Mutating a minibinder against an HTH OST-type domain

The starting design was a helical minibinder of 92 residues, which sat with its third and fourth helices and the loop between them against an HTH OST-type domain-containing protein from Gammaproteobacteria. All structures here were computed, and every binding outcome was inferred from them, not measured.

Target sequence: MDKESEKEAPIQKDTKNIKSDTRLMNLLRQAVEAVEDDEGWAMLGPIGTHISNHASFDQRNYGFKKLSDLFQAIDLFEMKKTNGSVLWVRDKKKAKQIGKLK

Starting binder sequence: SKKEEKELKEFEKELVKLLDKLSEEEKIEFIKIFIKKMPKKEAKEVRKFLEKLEERGDYETMFNAGYYYMMKHMEAGKKALKEMEKILKARQ

In silico complex, binder last:
Amino acid sequence: MDKESEKEAPIQKDTKNIKSDTRLMNLLRQAVEAVEDDEGWAMLGPIGTHISNHASFDQRNYGFKKLSDLFQAIDLFEMKKTNGSVLWVRDKKKAKQIGKLK
Amino acid sequence: SKKEEKELKEFEKELVKLLDKLSEEEKIEFIKIFIKKMPKKEAKEVRKFLEKLEERGDYETMFNAGYYYMMKHMEAGKKALKEMEKILKARQ
């Protein structure tokens, strides 16, 4: 049943549950904050390194094959791509704070 | 410094140029070449992390981490770039 195990989109249900996981949300937000630039953007690579150094974490335990899929599923984060496939993550709360200071 | 920023920008241009030519499999090969060019102390923890990502099949995060480390360790990145270009030329 490869189709159902791969093609199920329970991520939106899991996303709702994931967002309520306060310890996970703190881990992800802290990782982004630790490596973000002045505009709040953090490269996905250093985010992964930070998480690995501070927690026993594997995004597959939440149903995601890639770390980027986890961040994309959480509507508190935004993503962009630069330089031919380099991924960046920003906490939407930080973007809002930066906008208020301007 | 201004000189260091310019040199890093120039390296990034060359890096992106090479990456645009590589298949996904070749990108992983390139990252592994880079690890071999790093100082041994620093390479140990980088290799350990990248091996975890490879084991999970998260090649996208592996690529993004490899890119970051090459920018951070530009001299090793330059050596890896030269070697990968030689490999590509030999495959032509």

On the binder's third helix, F49 lay against target G48, T49 and S52, while R56 reached target F57, D58 and R60. The binder's own D58, in the loop, and nearby E60 met the region around target K66. Along the fourth helix, F63, N64, Y67 and Y68 covered target M43, L44, P46 and the strand from S85 to L87, and Y69 hydrogen-bonded to target T49.

My read on the first mutation, D58G, was a large loss in predicted affinity. The binder's aspartate had rested against target K66 and hydrogen-bonded to target Q59 and the backbone of L67. With glycine, the binder could not be placed reliably. Removing the side chain probably cost these interactions and may also have loosened the loop.

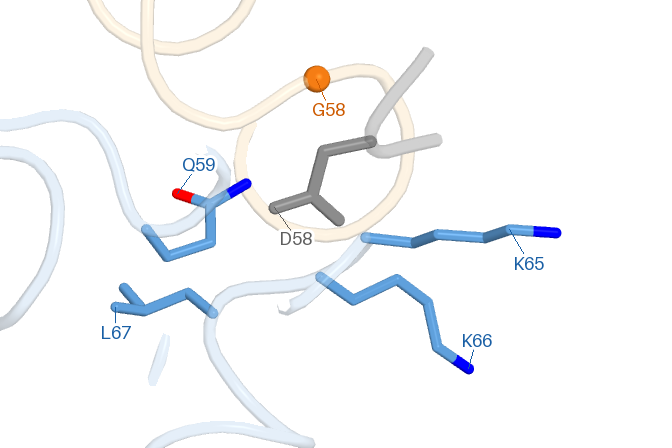
D58G beside target Q59, K65, K66 and L67, with the old side chain in gray, the new in orange and the target's residues in blue. Dashes in these pictures mark polar contacts in a single prediction; the discussion ignores those that don't recur across predictions.

The E12N variant was predicted to keep about the same affinity. Neither residue at this position in the binder's first helix made a lasting contact with the target, so removing the charge plausibly cost little. Binder F63 lost its contact with target S85 without apparent penalty. The starting design stayed in place.

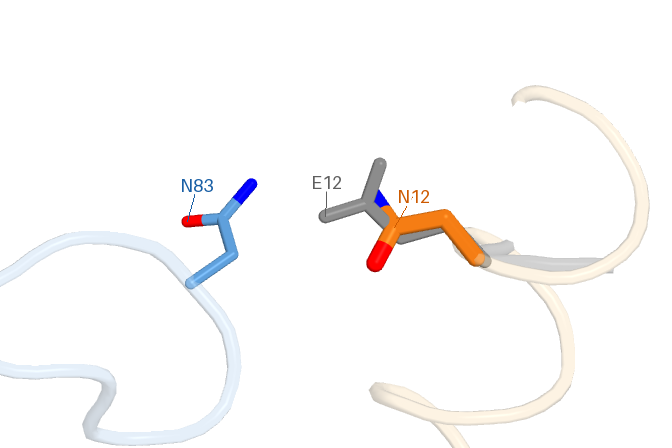
E12N, shown with target N83.

For K52Y, the modelled consequence was weaker binding. The lysine, on the binder's third helix, had only grazed target S52. Tyrosine formed a hydrogen bond to the backbone of target F57, while binder R56 lost its bond to that same backbone. The ring may have competed with its neighbor, so a new bond need not be a net gain.

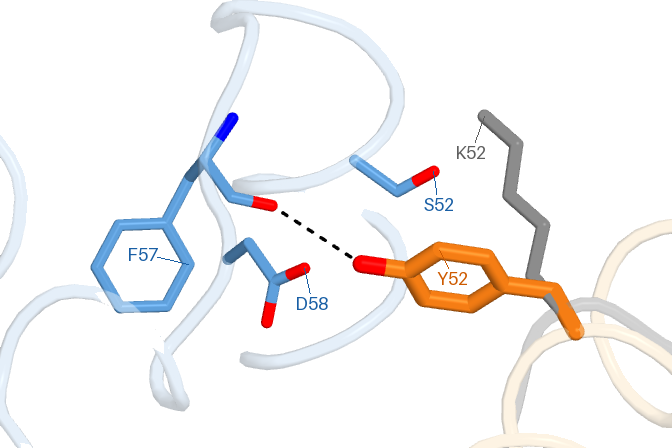
K52Y, shown with target S52, F57 and D58.

I read Y68L as a large drop in predicted affinity. The tyrosine, on the binder's fourth helix, had lain against target M43 and P46, and the leucine design had no dependable binding position. Methionine and proline both pair well with aromatic faces, which suggested that a shorter, branched side chain could not cover this patch.

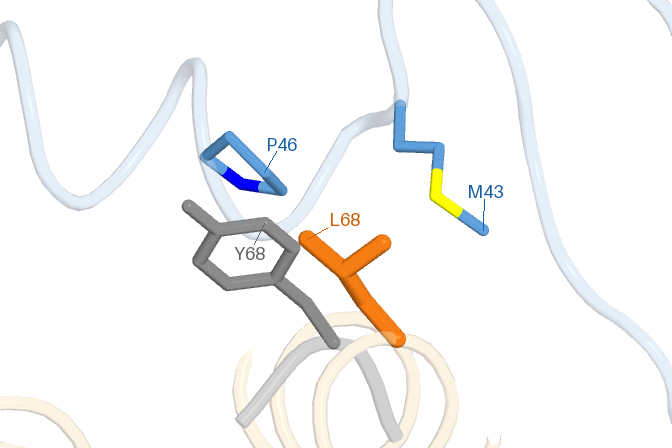
Y68L, shown with target M43 and P46.

The R56W variant roughly held its predicted affinity and was not adopted. The binder's arginine had hydrogen-bonded to the backbone of target F57, formed a salt bridge with target D58, and leaned on both that residue and the like-charged R60. Tryptophan instead spread across target D58, Q59 and R60. Its broad surface, with relief from charge repulsion, may have offset the lost polar bonds.

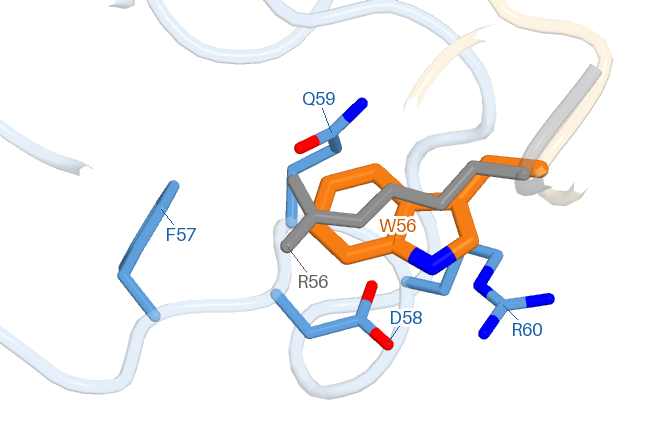
R56W, shown with target F57, D58, Q59 and R60.

With Y69L, computed binding improved. The tyrosine on the binder's fourth helix had hydrogen-bonded to target T49, whereas leucine made no persistent contact with the target. The contacts did not explain the gain, although leucine generally favors helices and might have steadied this one. The Y69L design became the best design so far.

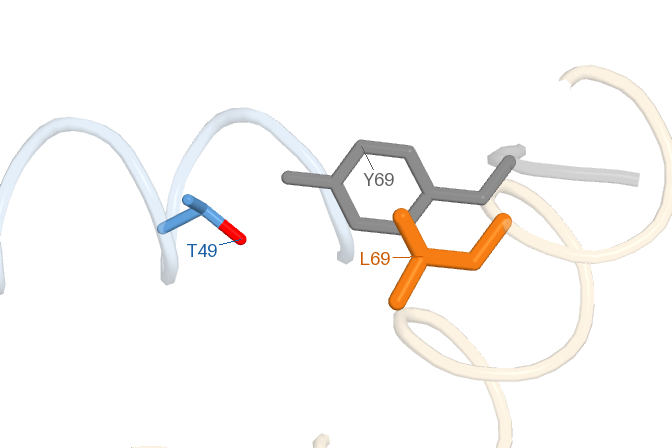
Y69L, shown with target T49.

My read on Y68L, now tried on top of Y69L, was again a large predicted loss. Binder Y68 had still been resting on target M43 and P46, and replacing it once more left no trustworthy complex. The same substitution thus had opposite effects at adjacent positions, which point in different directions around a helix.

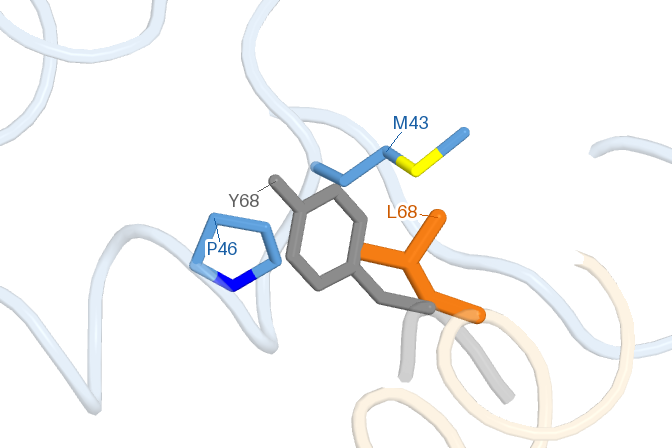
Y68L in the Y69L design, shown with target M43 and P46.

The A65Q variant gained predicted affinity. Alanine, on the binder's fourth helix, had scarcely reached target G45. The longer glutamine settled against that glycine and hydrogen-bonded to target T49, the former partner of binder Y69. Glycine leaves room on a helix surface, and glutamine probably filled some of it while satisfying a nearby polar group. Y69L+A65Q became the best design so far.

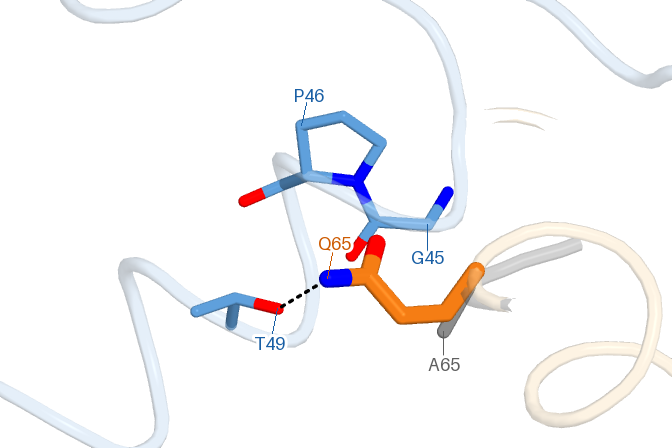
A65Q, shown with target G45, P46 and T49.

In the case of R56K, modelled binding worsened. Lysine retained the backbone bond to target F57 and the contacts with target D58 and R60. It lost the salt bridge, along with a hydrogen bond that arginine by now made to target Q59. Since tryptophan had managed without the salt bridge in an earlier design, a broad, flat side chain may have mattered more than positive charge.

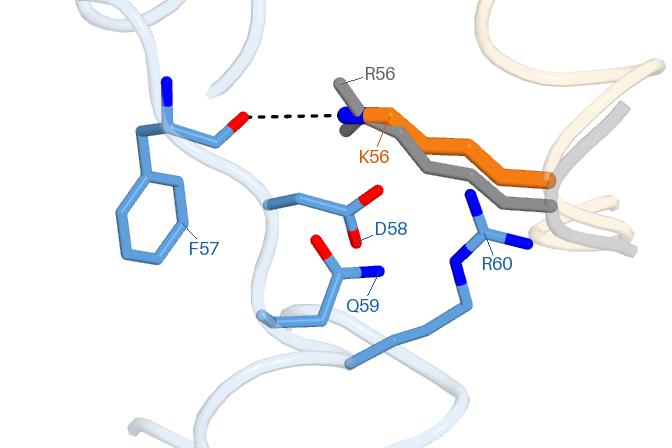
R56K, shown with target F57, D58, Q59 and R60.

I read L50F as a gain in predicted affinity. Neither leucine nor phenylalanine at this position on the third helix consistently touched the target, so the contacts offered no explanation. The larger ring might have improved packing within the binder. Y69L+A65Q+L50F was carried forward as the best design so far.

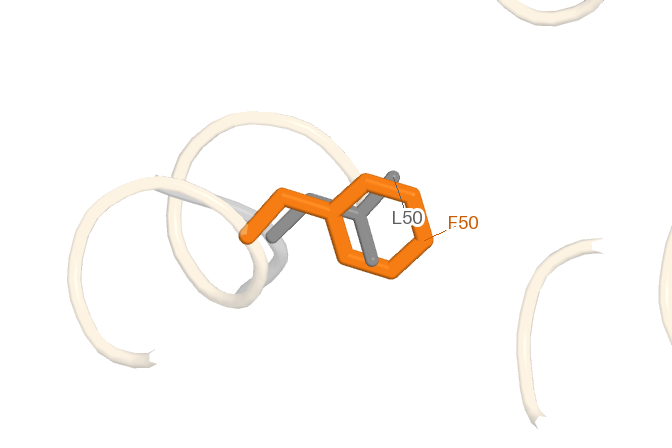
L50F, with no target residue close enough to be drawn.

The E12R variant lost predicted affinity. In the best design so far, unlike the starting one, binder E12 hydrogen-bonded to target N83. Arginine made no such contact, and elsewhere binder K52 lost a hydrogen bond to target S52 and binder F63 left target S85. A long side chain of reversed charge may have shifted the fit more than asparagine had, though the two were tried in different designs.

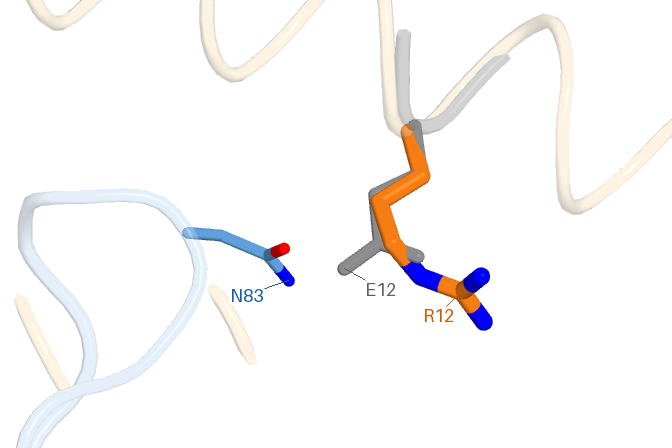
E12R near target N83, with the old binder laid onto the new pose.

For T61Y, the computed result was much weaker binding. The small threonine on the binder's fourth helix had only brushed target L44, G45 and L67. Tyrosine pressed against target G45 and G48 and hydrogen-bonded to G48 and T49, while binder F63 and Y67 picked up contacts with target V86 and M43, respectively. However, binder F49 came off target G48 and T49, and binder E12 lost target N83. The bulky ring seemed to have wedged into a tight space at the expense of the existing fit.

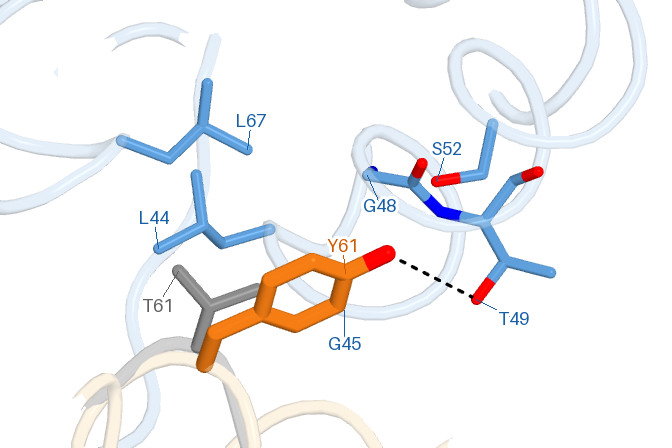
T61Y, shown with target L44, G45, G48, T49, S52 and L67.

My read on F49N was a loss in predicted affinity. The binder's phenylalanine had covered target G48, T49 and S52, but asparagine only skimmed S52. Hydrogen bonds from binder K52 to target S52 and from binder R56 to target Q59 also disappeared. A small polar group was probably a poor substitute for a ring on this flat stretch of helix.

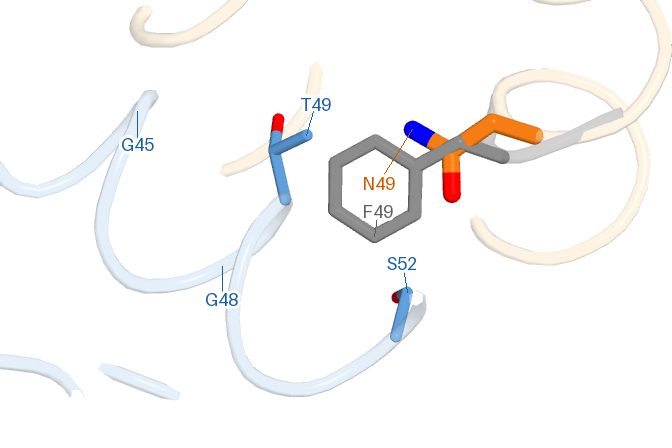
F49N, shown with target G45, G48, T49 and S52.

The F63H variant was predicted to lose affinity. Phenylalanine, on the binder's fourth helix, had leaned on target S85, whereas histidine hydrogen-bonded to the backbone of target G84. Binder V16 gained contact with target G84, and binder E60 with target L44 and the S68 backbone. Meanwhile binder E12, R56 and D58 lost their links to target N83, Q59 and K66, respectively. The more polar ring may have drawn the binder into a less favorable position.

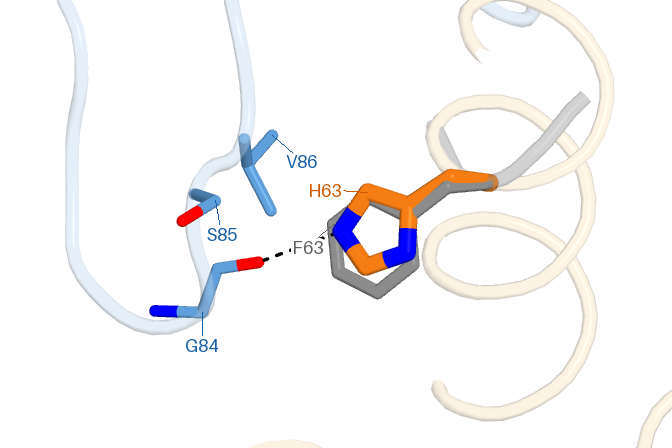
F63H, shown with target G84, S85 and V86.

With K52R, modelled binding held about level. Both the binder's lysine and the arginine hydrogen-bonded to target S52. Either long, flexible, positive side chain seemed to suit a position where tyrosine had fared worse. The best design so far kept its lysine.

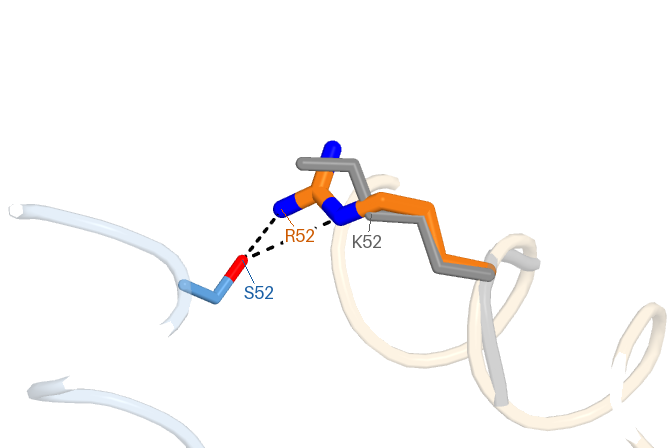
K52R, shown with target S52.

I read F63L as making no real difference to predicted affinity, and it was not carried forward. Leucine gave up the contact with target S85, so that contact was probably worth little. Set beside the histidine result, this suggested that nonpolar character mattered more at binder position 63 than a ring did.

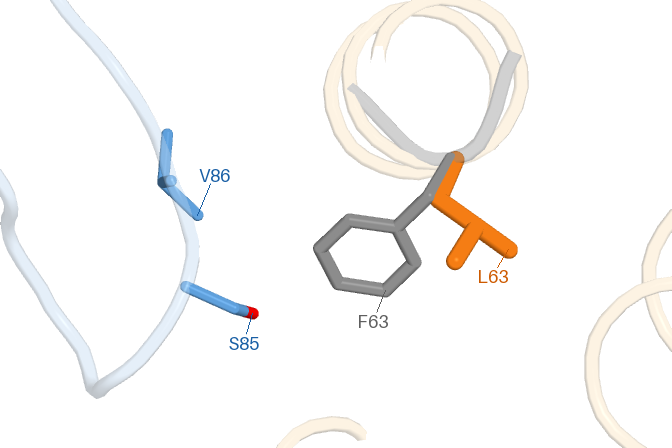
F63L, shown with target S85 and V86.

The Y68K variant suffered a large loss in predicted affinity. Without the binder's tyrosine against target M43 and P46, no reliable arrangement of the complex emerged. Lysine brought a charge to a nonpolar patch, but uncharged leucine had also done badly, so the loss of the tyrosine ring was the likelier common cause.

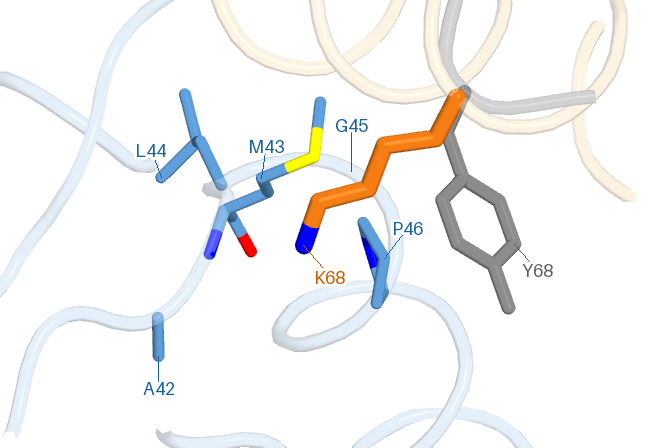
Y68K laid onto the earlier design's pose, with target A42, M43, L44, G45 and P46.

The best design overall was Y69L+A65Q+L50F. Its predicted binding was far better than that of the starting design, and its interface was modelled with confidence. Of its new residues, only Q65 made steady contact with the target.

Final binder sequence: SKKEEKELKEFEKELVKLLDKLSEEEKIEFIKIFIKKMPKKEAKEVRKFFEKLEERGDYETMFNQGYYLMMKHMEAGKKALKEMEKILKARQ

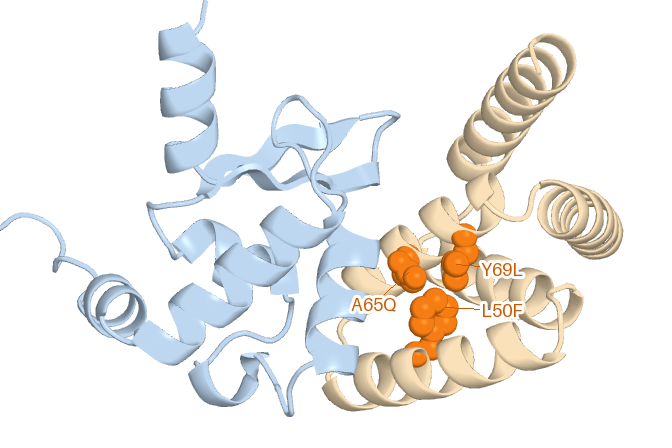
The whole final complex, with the target in pale blue, the binder in pale orange and the side chains that differ from the start as orange spheres.

Against this target, the predictions favored a binder with tyrosine at position 68, lying on target M43 and P46, and aspartate at 58, bonded to target Q59 and the L67 backbone. They also favored phenylalanine at 49 over target G48, T49 and S52, and glutamine at 65 reaching target G45 and T49. Binder E60, with its salt bridge to target K66, and binder N64 and Y67 remained in the interface but were never varied, so their needs went untested.

Elsewhere on the binder, the predictions accepted arginine or tryptophan at 56, lysine or arginine at 52, and phenylalanine or leucine at 63. Away from direct contact, they preferred leucine at 69 and phenylalanine at 50. They weighed most heavily against leucine or lysine at 68, glycine at 58 and a bulky tyrosine in place of the small threonine at 61, and also disfavored arginine at 12, asparagine at 49, tyrosine at 52, lysine at 56 and histidine at 63. A new hydrogen bond was favored when it left the surrounding contacts intact, and disfavored when it came at their expense.